Designing a helical minibinder against an OmpA-like domain

The target, an OmpA-like domain-containing protein from Gammaproteobacteria: MNSTRTPRHFRLTQILAATSLILLGNPAGASELLFPTTEAEIVKALSLAPETTLQVKSLGKGLQAVKTEPPKVGALIHFDTNSATIKTESYPLLREYANALQGSLTDVVLEIAGHTDSQGSEEYNKGLSIRRAQKVKEFLVLAYQIDAHRLTIKSYGESQPIAPNTTLEGREQNRRVEFIRVR

The starting binder, a 63-residue miniprotein: MTEEERKAELEEVIKVIHLIAKQTIKQMDKIKNAGNASKEDYEWLAKYAETLKELFEHRAALQ

This is the structural model for those sequences.
């Protein structure tokens, strides 16, 4: 019997499966934050440029231009507690972003937005989220030679939760980075 | 953490060390070859050095 042990997939594979399940259940027209984990998913989520597709909206009063929101994705990049040091389990995800930025997204400019849970003061969390976003930028620039001008920094600290801060699971989701396409 | 997971993380860290070490050498060459290296050039070199130090600590922790 050919018993080549099939290794269990990385935790990245497990994260991808959970993320995909959530997205598959969404109704049409609902806007949910995507958490892509592969180069192909990242490219798909960030391919539409943010310059406005002007839409004519008829209200019976005339024509109005309506801007669309820029593409945005979440990334669960893990850091040591009270630190901006990126955990090594997050290196494969950052490689996927780098591959996308070097390939199909080569002309894209991204804003890196840091977010925390609500533990700690607002001032502390604002500073921590700045340092974390900065470390993500530095990792992409230093390891993968992404042009630093293609990556801008923004910090929200704890001010924009996507899940309840009252649960462990919610706080884990709030401890995230967002990549927003700005050009 | 399983042995397969540890080995895979170690391989990724080693790959990143190699990538950053290569860029660090290029930055050092840029400074050496510039007649008048800027403050920014030295700040980037310091970032490379700090990052390599963190990566070496990660590698040691995974062994």
């Amino acid at each position: 019997m050919n018993s080549t042990r099939t290794p269990r997939h990385f935790r990245l594979t497990q994260i991808l499966a959970a993320t995909s399940l959530i997205l598959l259940g969404n109704p049409a027209g609902a806007s949910e934050l995507l958490f892509p984990t592969t180069e192909a998913e990242i490219v798909k989520a960030l391919s539409l440029a943010p310059e406005t597709t002007l839409q004519v909206k008829s209200l019976g009063k005339g024509l109005q231009a309506v801007k669309t929101e820029p593409p945005k994705v979440g990334a669960l990049i893990h850091f040591d507690t009270n630190s901006a040091t990126i955990k090594t389990e997050s290196y494969p995800l950052l490689r996927e972003y780098a591959n996308a930025l070097q390939g199909s997204l080569t002309d894209v400019v991204l804003e890196i937005a840091g977010h925390t849970d609500s533990q700690g003061s607002e001032e502390y969390n604002k500073g921590l989220s700045i340092r974390r976003a900065q470390k993500v930028k530095e990792f992409l620039v230093l390891a993968y030679q992404i042009d630093a001008h293609r990556l801008t920094i923004k910090s929200y600290g704890e001010s924009q939760p996507i899940a309840p801060n009252t649960t462990l699971e919610g706080r884990e989701q709030n401890r995230r980075v967002e990549f927003i396409r700005v050009r | 953490m399983t042995e397969e997971e540890r080995k895979a993380e170690l391989e990724e860290v080693i790959k990143v060390i190699h990538l950053i070490a290569k860029q660090t050498i290029k930055q050092m060459d840029k400074i050496k070859n510039a007649g008048n290296a800027s403050k920014e050039d030295y700040e980037w070199l310091a970032k490379y050095a700090e990052t390599l130090k963190e990566l070496f600590e990660h590698r040691a922790a995974l062994q």

The site spans two target helices and their adjoining loops. One stretch runs from Thr85 to Arg95 and includes Glu89 and Tyr91. The other runs from Lys135 to Ala148 and includes the largely nonpolar Phe139, Val141, Leu142, Ala143 and Tyr144. The binder presents two helices to this surface.

All structures here, and all gains, losses and ties, are estimated by computation rather than measured. Each round mutates the incumbent, the best binder so far. Mutations are always in the binder, and residues numbered above 63 always belong to the target.

Round 1. What happens on changing glutamate 5 to lysine and glutamine 23 to valine? Prediction: the pair is tolerated, and the incumbent stays. Position 5, in the first helix, only grazes the target, at its Arg11 before and Glu89 after. Val23 rests against Gln145 as the glutamine did, so little changes at the interface.

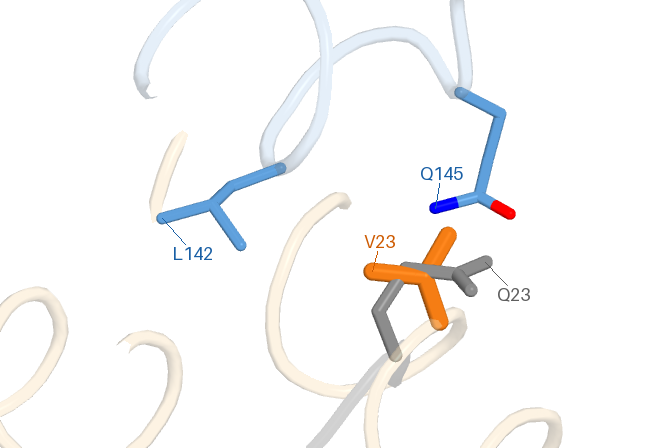
Glutamine 23 to valine near Leu142 and Gln145, with the old side chain gray, the new one orange and target residues blue. In every panel, a dashed line is a polar contact in that particular model; the description keeps to bonds found in a majority of the models.

Round 2. How does the binder fare with glutamate 9 to lysine and glutamate 12 to lysine? Prediction: it is far inferior by the score, and both mutations are dropped. Glu9 hydrogen-bonds to Thr88, while Glu12 lies against Tyr91 and Pro92 and forms a salt bridge with Arg95. The variant has no reliably modelled placement. Lys12 may turn attraction to Arg95 into repulsion, although neither mutation is tested alone.

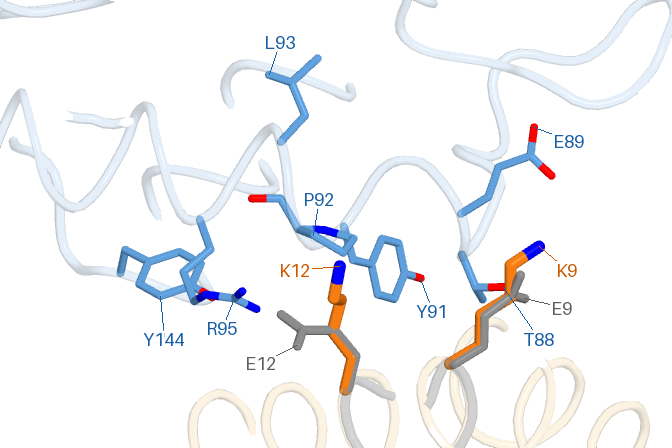
Glutamates 9 and 12 to lysine, overlaid on the earlier pose near Thr88, Glu89, Tyr91 and Arg95.

Round 3. What follows from leucine 19 to valine, glutamate 50 to proline and glutamate 54 to alanine? Prediction: the set is severely damaging and is discarded. Leu19 normally touches Tyr144, and Glu54 pairs with Lys135, but the variant cannot be positioned with confidence. Glu50 has no lasting target contact, yet proline could disrupt the second helix. Any of the three might contribute.

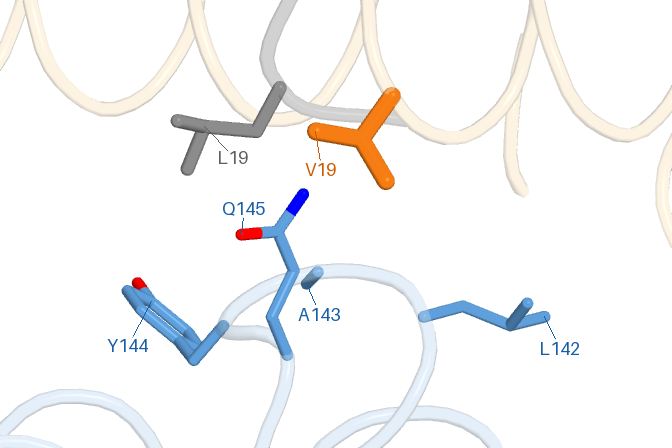
Leucine 19 to valine beside Leu142, Ala143, Tyr144 and Gln145.

Round 4. What comes of glutamate 4 to asparagine with valine 13 to isoleucine? Prediction: binding is about unchanged, and the incumbent holds. Position 4 gives up only a glancing touch on the target's Arg5. Ile13 keeps the valine's contact with Thr88 but loses Tyr91, while Glu9 comes away from Glu89 and His58 from Thr88. The extra bulk brings no evident benefit.

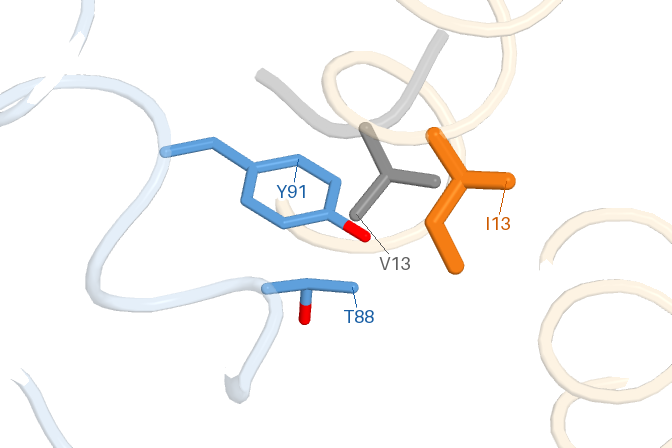
Valine 13 to isoleucine beside Thr88 and Tyr91.

Round 5. What does glutamate 9 to asparagine do alone? Prediction: affinity rises, and the variant becomes the incumbent. Glu9 hydrogen-bonds to Thr88 but sits close to the equally negative Glu89. Neutral Asn9 nestles against both without that bond, so relief of repulsion probably outweighs its loss. Lysine also removed the negative charge, but it came with a charge reversal at position 12.

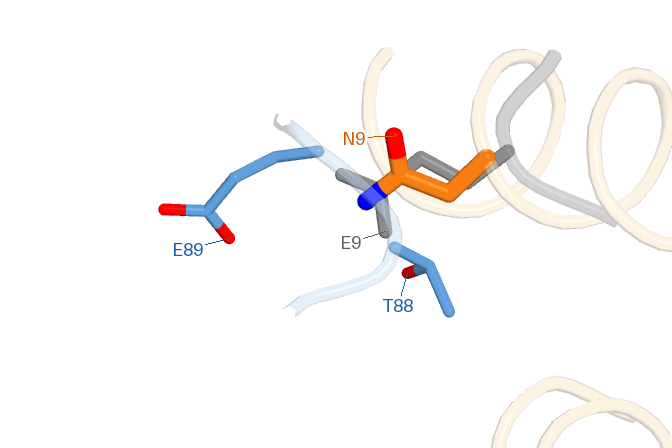
Glutamate 9 to asparagine next to Thr88 and Glu89.

Round 6. How do lysine 39 to glutamate and histidine 58 to glutamine affect the complex? Prediction: they improve binding, and both are carried forward. Position 39 makes no stable target contact in either form. Gln58, late in the second helix, keeps the histidine's contact with Thr88 and adds hydrogen bonds to Tyr91 and the Ile86 backbone. Its flexible amide is the likelier source of the gain, though it is not tested separately.

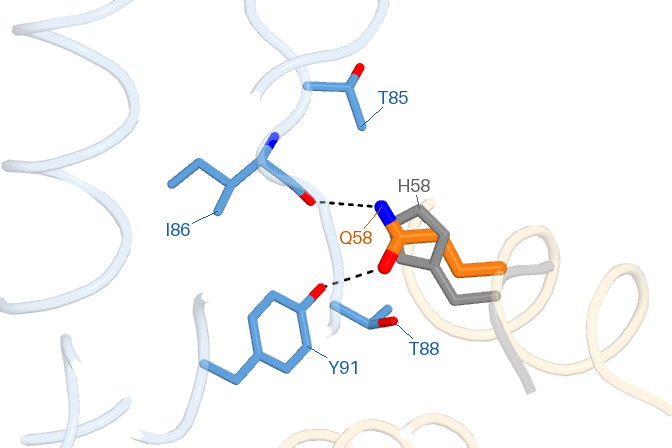
Histidine 58 to glutamine among Thr85, Ile86, Thr88 and Tyr91.

Round 7. What is the effect of glutamine 23 to methionine plus glutamate 54 to asparagine? Prediction: the variant is a weaker binder and is set aside. Met23 still leans on Gln145, whereas the shorter, uncharged Asn54 loses the salt bridge with Lys135 and finds no replacement. That missing charge pair is a plausible cause.

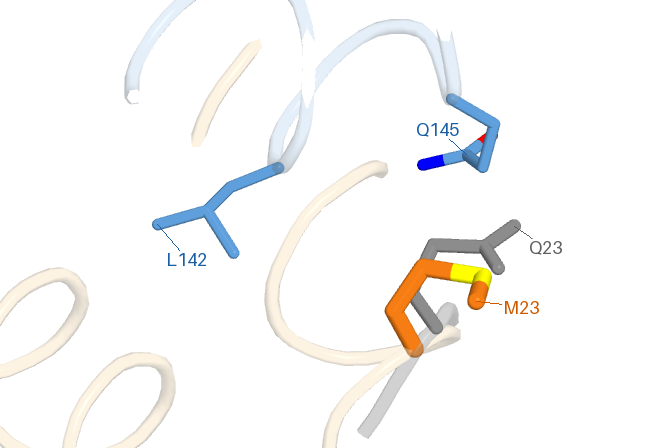
Glutamine 23 to methionine near Leu142 and Gln145.

Round 8. Where do glutamate 12 to glutamine and valine 16 to phenylalanine lead? Prediction: affinity falls steeply, so neither is kept. Gln12 still covers Tyr91 and Pro92 but forms no salt bridge with Arg95. Phe16 retains the valine's partners, Tyr91 and Phe139, and also reaches Ala143 and Tyr144, while Leu19 shifts from Tyr144 to Ala143. The lost charge pair, crowding by the ring, or both may outweigh the added contacts.

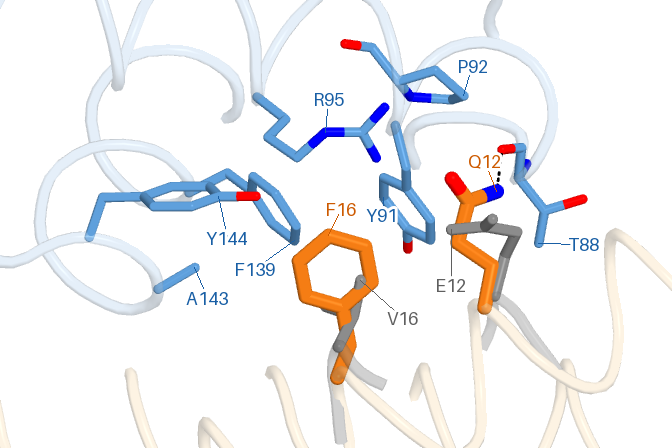
Valine 16 to phenylalanine and glutamate 12 to glutamine, overlaid near Tyr91, Arg95, Phe139 and Tyr144.

Round 9. What results from glutamine 23 to glutamate and lysine 47 to leucine? Prediction: the pair is advantageous and joins the incumbent. Position 23 stays against Gln145, and Gln58 picks up Thr85. Lys47, paired with Glu138 in the starting design, by now lies on Leu142, as does its replacement. Leucine may suit that nonpolar neighbor better, but the two mutations cannot be credited separately.

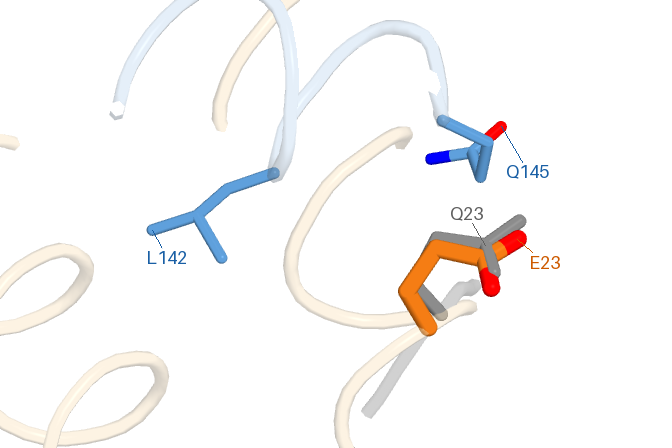
Glutamine 23 to glutamate near Leu142 and Gln145.

Round 10. How does the design respond to glutamate 12 to aspartate and leucine 55 to histidine? Prediction: binding is heavily impaired, and the incumbent remains. Asp12 preserves the Arg95 salt bridge and the Tyr91 contact but no longer reaches Pro92. His55 touches Tyr91, as leucine did, and adds a hydrogen bond to it. A shorter acid and a more polar neighbor may both fit worse around this aromatic ring.

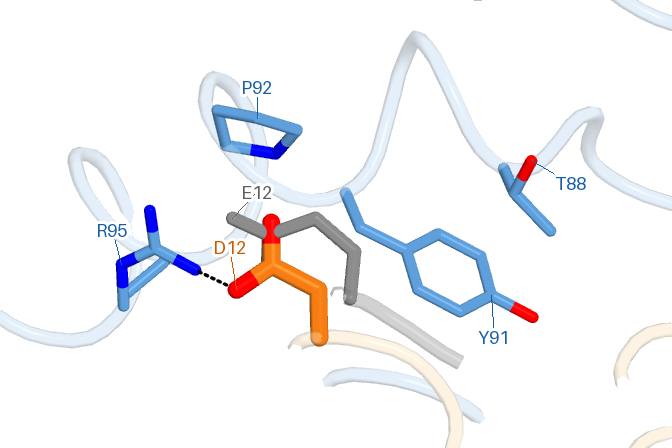
Glutamate 12 to aspartate beside Tyr91, Pro92 and Arg95.

Round 11. What about leucine 19 to isoleucine, glutamate 23 to serine and leucine 47 to lysine? Prediction: a much weaker binder results, and it is rejected. Ile19 trades Tyr144 for Ala143, and Lys47 leaves Leu142 for a salt bridge with Glu138. Ser23 hydrogen-bonds to Gln145 in place of the former packing, and Glu50 pairs with Lys135. These polar gains apparently fail to repay the lost nonpolar contacts.

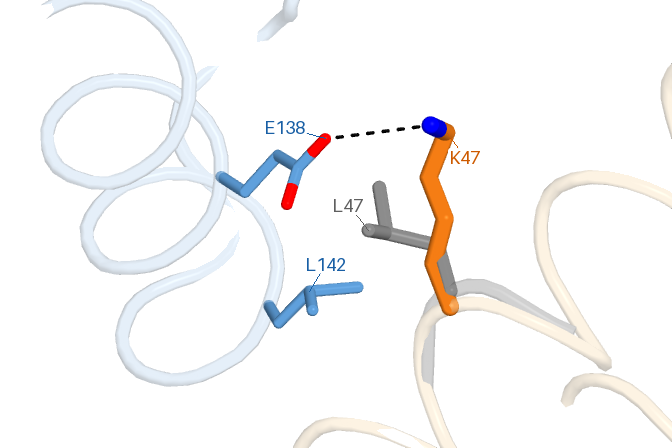
Leucine 47 to lysine, overlaid near Glu138 and Leu142.

Round 12. What happens with tryptophan 44 to leucine and glutamate 54 to tyrosine? Prediction: the combination is strongly damaging and goes no further. The broad Trp44 ring covers Val141 and Leu142, whereas leucine merely brushes Leu142. Tyr54 abandons Lys135 for Thr85 and a hydrogen bond to the Ile86 backbone, contacts that Gln58 loses. The tyrosine thus seems to displace a neighbor as well as costing a salt bridge.

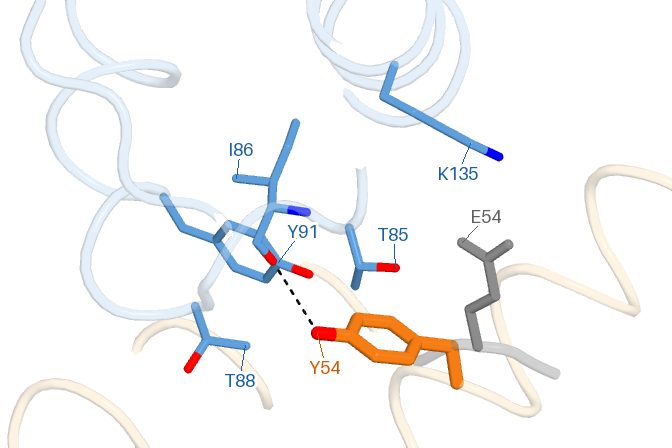
Glutamate 54 to tyrosine among Thr85, Ile86, Tyr91 and Lys135.

Round 13. How do leucine 19 to phenylalanine and leucine 47 to methionine compare with the incumbent? Prediction: the variant is greatly inferior by the score and is not retained. The leucines rest on Tyr144 and Leu142, respectively, but no dependable arrangement emerges for their replacements, so contacts cannot explain the loss. Both remain nonpolar, suggesting that shape matters too.

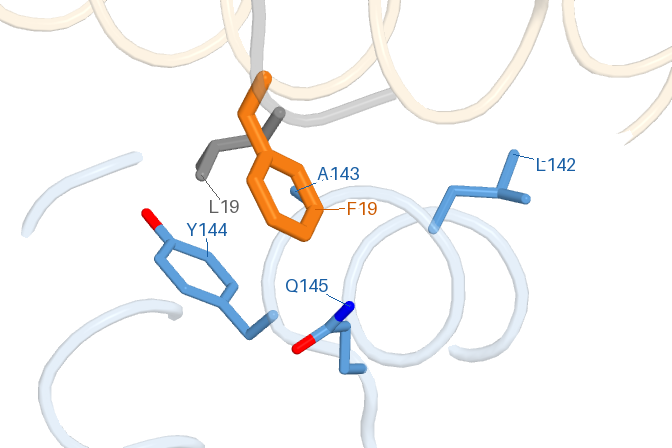
Leucine 19 to phenylalanine beside Leu142, Ala143, Tyr144 and Gln145.

Round 14. What does isoleucine 20 to valine do? Prediction: it is tolerated, without displacing the incumbent. The smaller side chain keeps Ala143 and releases Leu142, so that second contact appears dispensable.

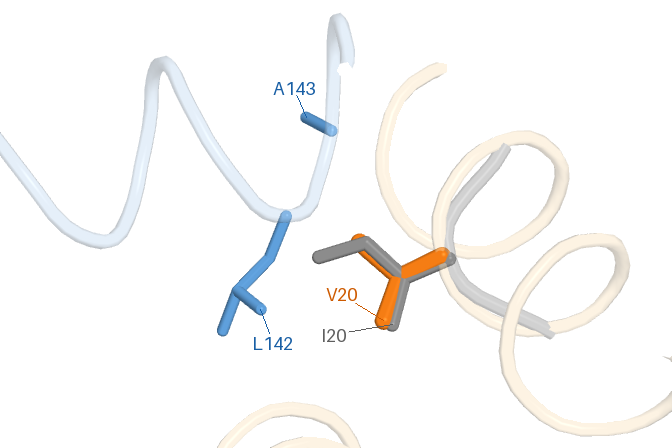
Isoleucine 20 to valine, overlaid near Leu142 and Ala143.

Round 15. What is the consequence of aspartate 29 to glutamine? Prediction: affinity holds roughly level, and the mutation is left out. Neither side chain engages the target consistently, and an added touch between Leu19 and Ala143 makes no clear difference.

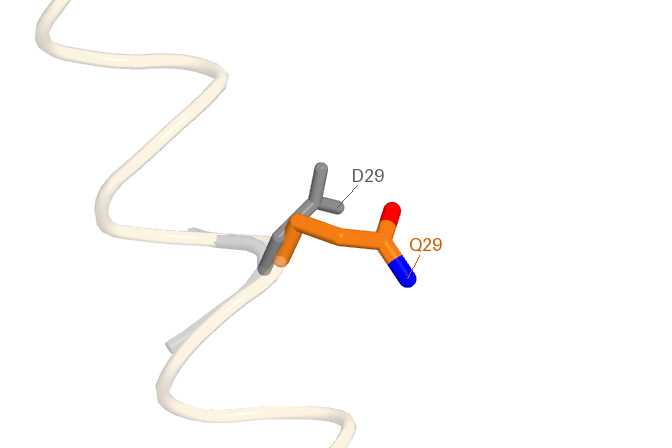
Aspartate 29 to glutamine in overlay, with no target residue near enough to draw.

Round 16. What follows from glutamate 4 to alanine, isoleucine 20 to valine and glutamate 23 to asparagine? Prediction: this is a stronger binder, and it becomes the incumbent. Position 4 stays off the interface, and Val20 again keeps only Ala143. Asn23 retains Gln145 and adds hydrogen bonds to the backbone of Leu142 and Ala143. Nearby, Tyr48 hydrogen-bonds to Gln145, Trp44 reaches Ala148 and Leu19 touches Ala143. Since Val20 alone is neutral, Asn23 is the likeliest contributor, perhaps by satisfying exposed backbone groups at the target helix's end.

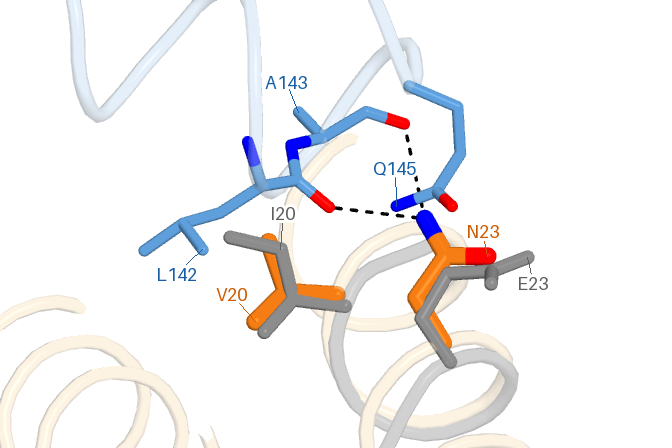
Glutamate 23 to asparagine and isoleucine 20 to valine near Leu142, Ala143 and Gln145.

Round 17. What does glutamate 50 to valine change? Prediction: the effect is negligible, and the incumbent stands. Neither residue holds a persistent target contact, so this position in the second helix appears not to need its charge.

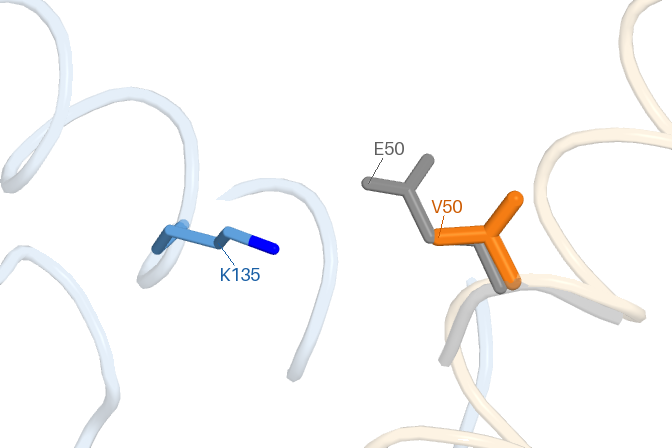
Glutamate 50 to valine near Lys135.

The best design overall comes from round 16 and is far superior to the start by the score, with a confidently modelled interface. It carries Ala4, Asn9, Val20, Asn23, Glu39, Leu47 and Gln58.

Its sequence: MTEAERKANLEEVIKVIHLVAKNTIKQMDKIKNAGNASEEDYEWLALYAETLKELFEQRAALQ

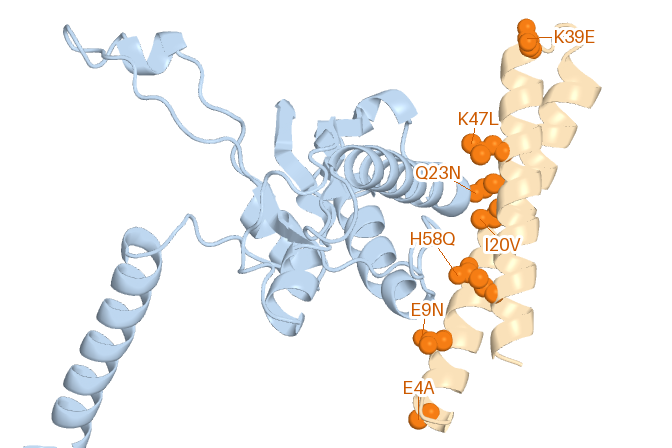
The final complex, with the target pale blue, the binder pale orange and side chains that differ from the start as orange spheres.

For this target, the predictions favor nonpolar packing bordered by well-placed polar groups. Binder Val13, Val16 and Leu55 surround Tyr91, with Val16 also meeting Phe139. Leu19 and valine or isoleucine at 20 meet Ala143, with Leu19 also on Tyr144, while Trp44, Leu47, Tyr48 and Thr51 cover Leu142. Around these, the favored choices are glutamates at 12 and 54 for Arg95 and Lys135, neutral asparagine at 9 beside Glu89, and amides that reach the target backbone: asparagine at 23 and glutamine at 58.

The predictions argue against a negative charge at 9, replacing Glu12, Leu19 or Glu54, enlarging Val16, shrinking Trp44, making position 55 polar, or putting proline within a helix. Apart from position 9, these cautions rest on combined mutations, so individual blame is uncertain. Extra hydrogen bonds or salt bridges are not expected to help when they come at the expense of nonpolar fit.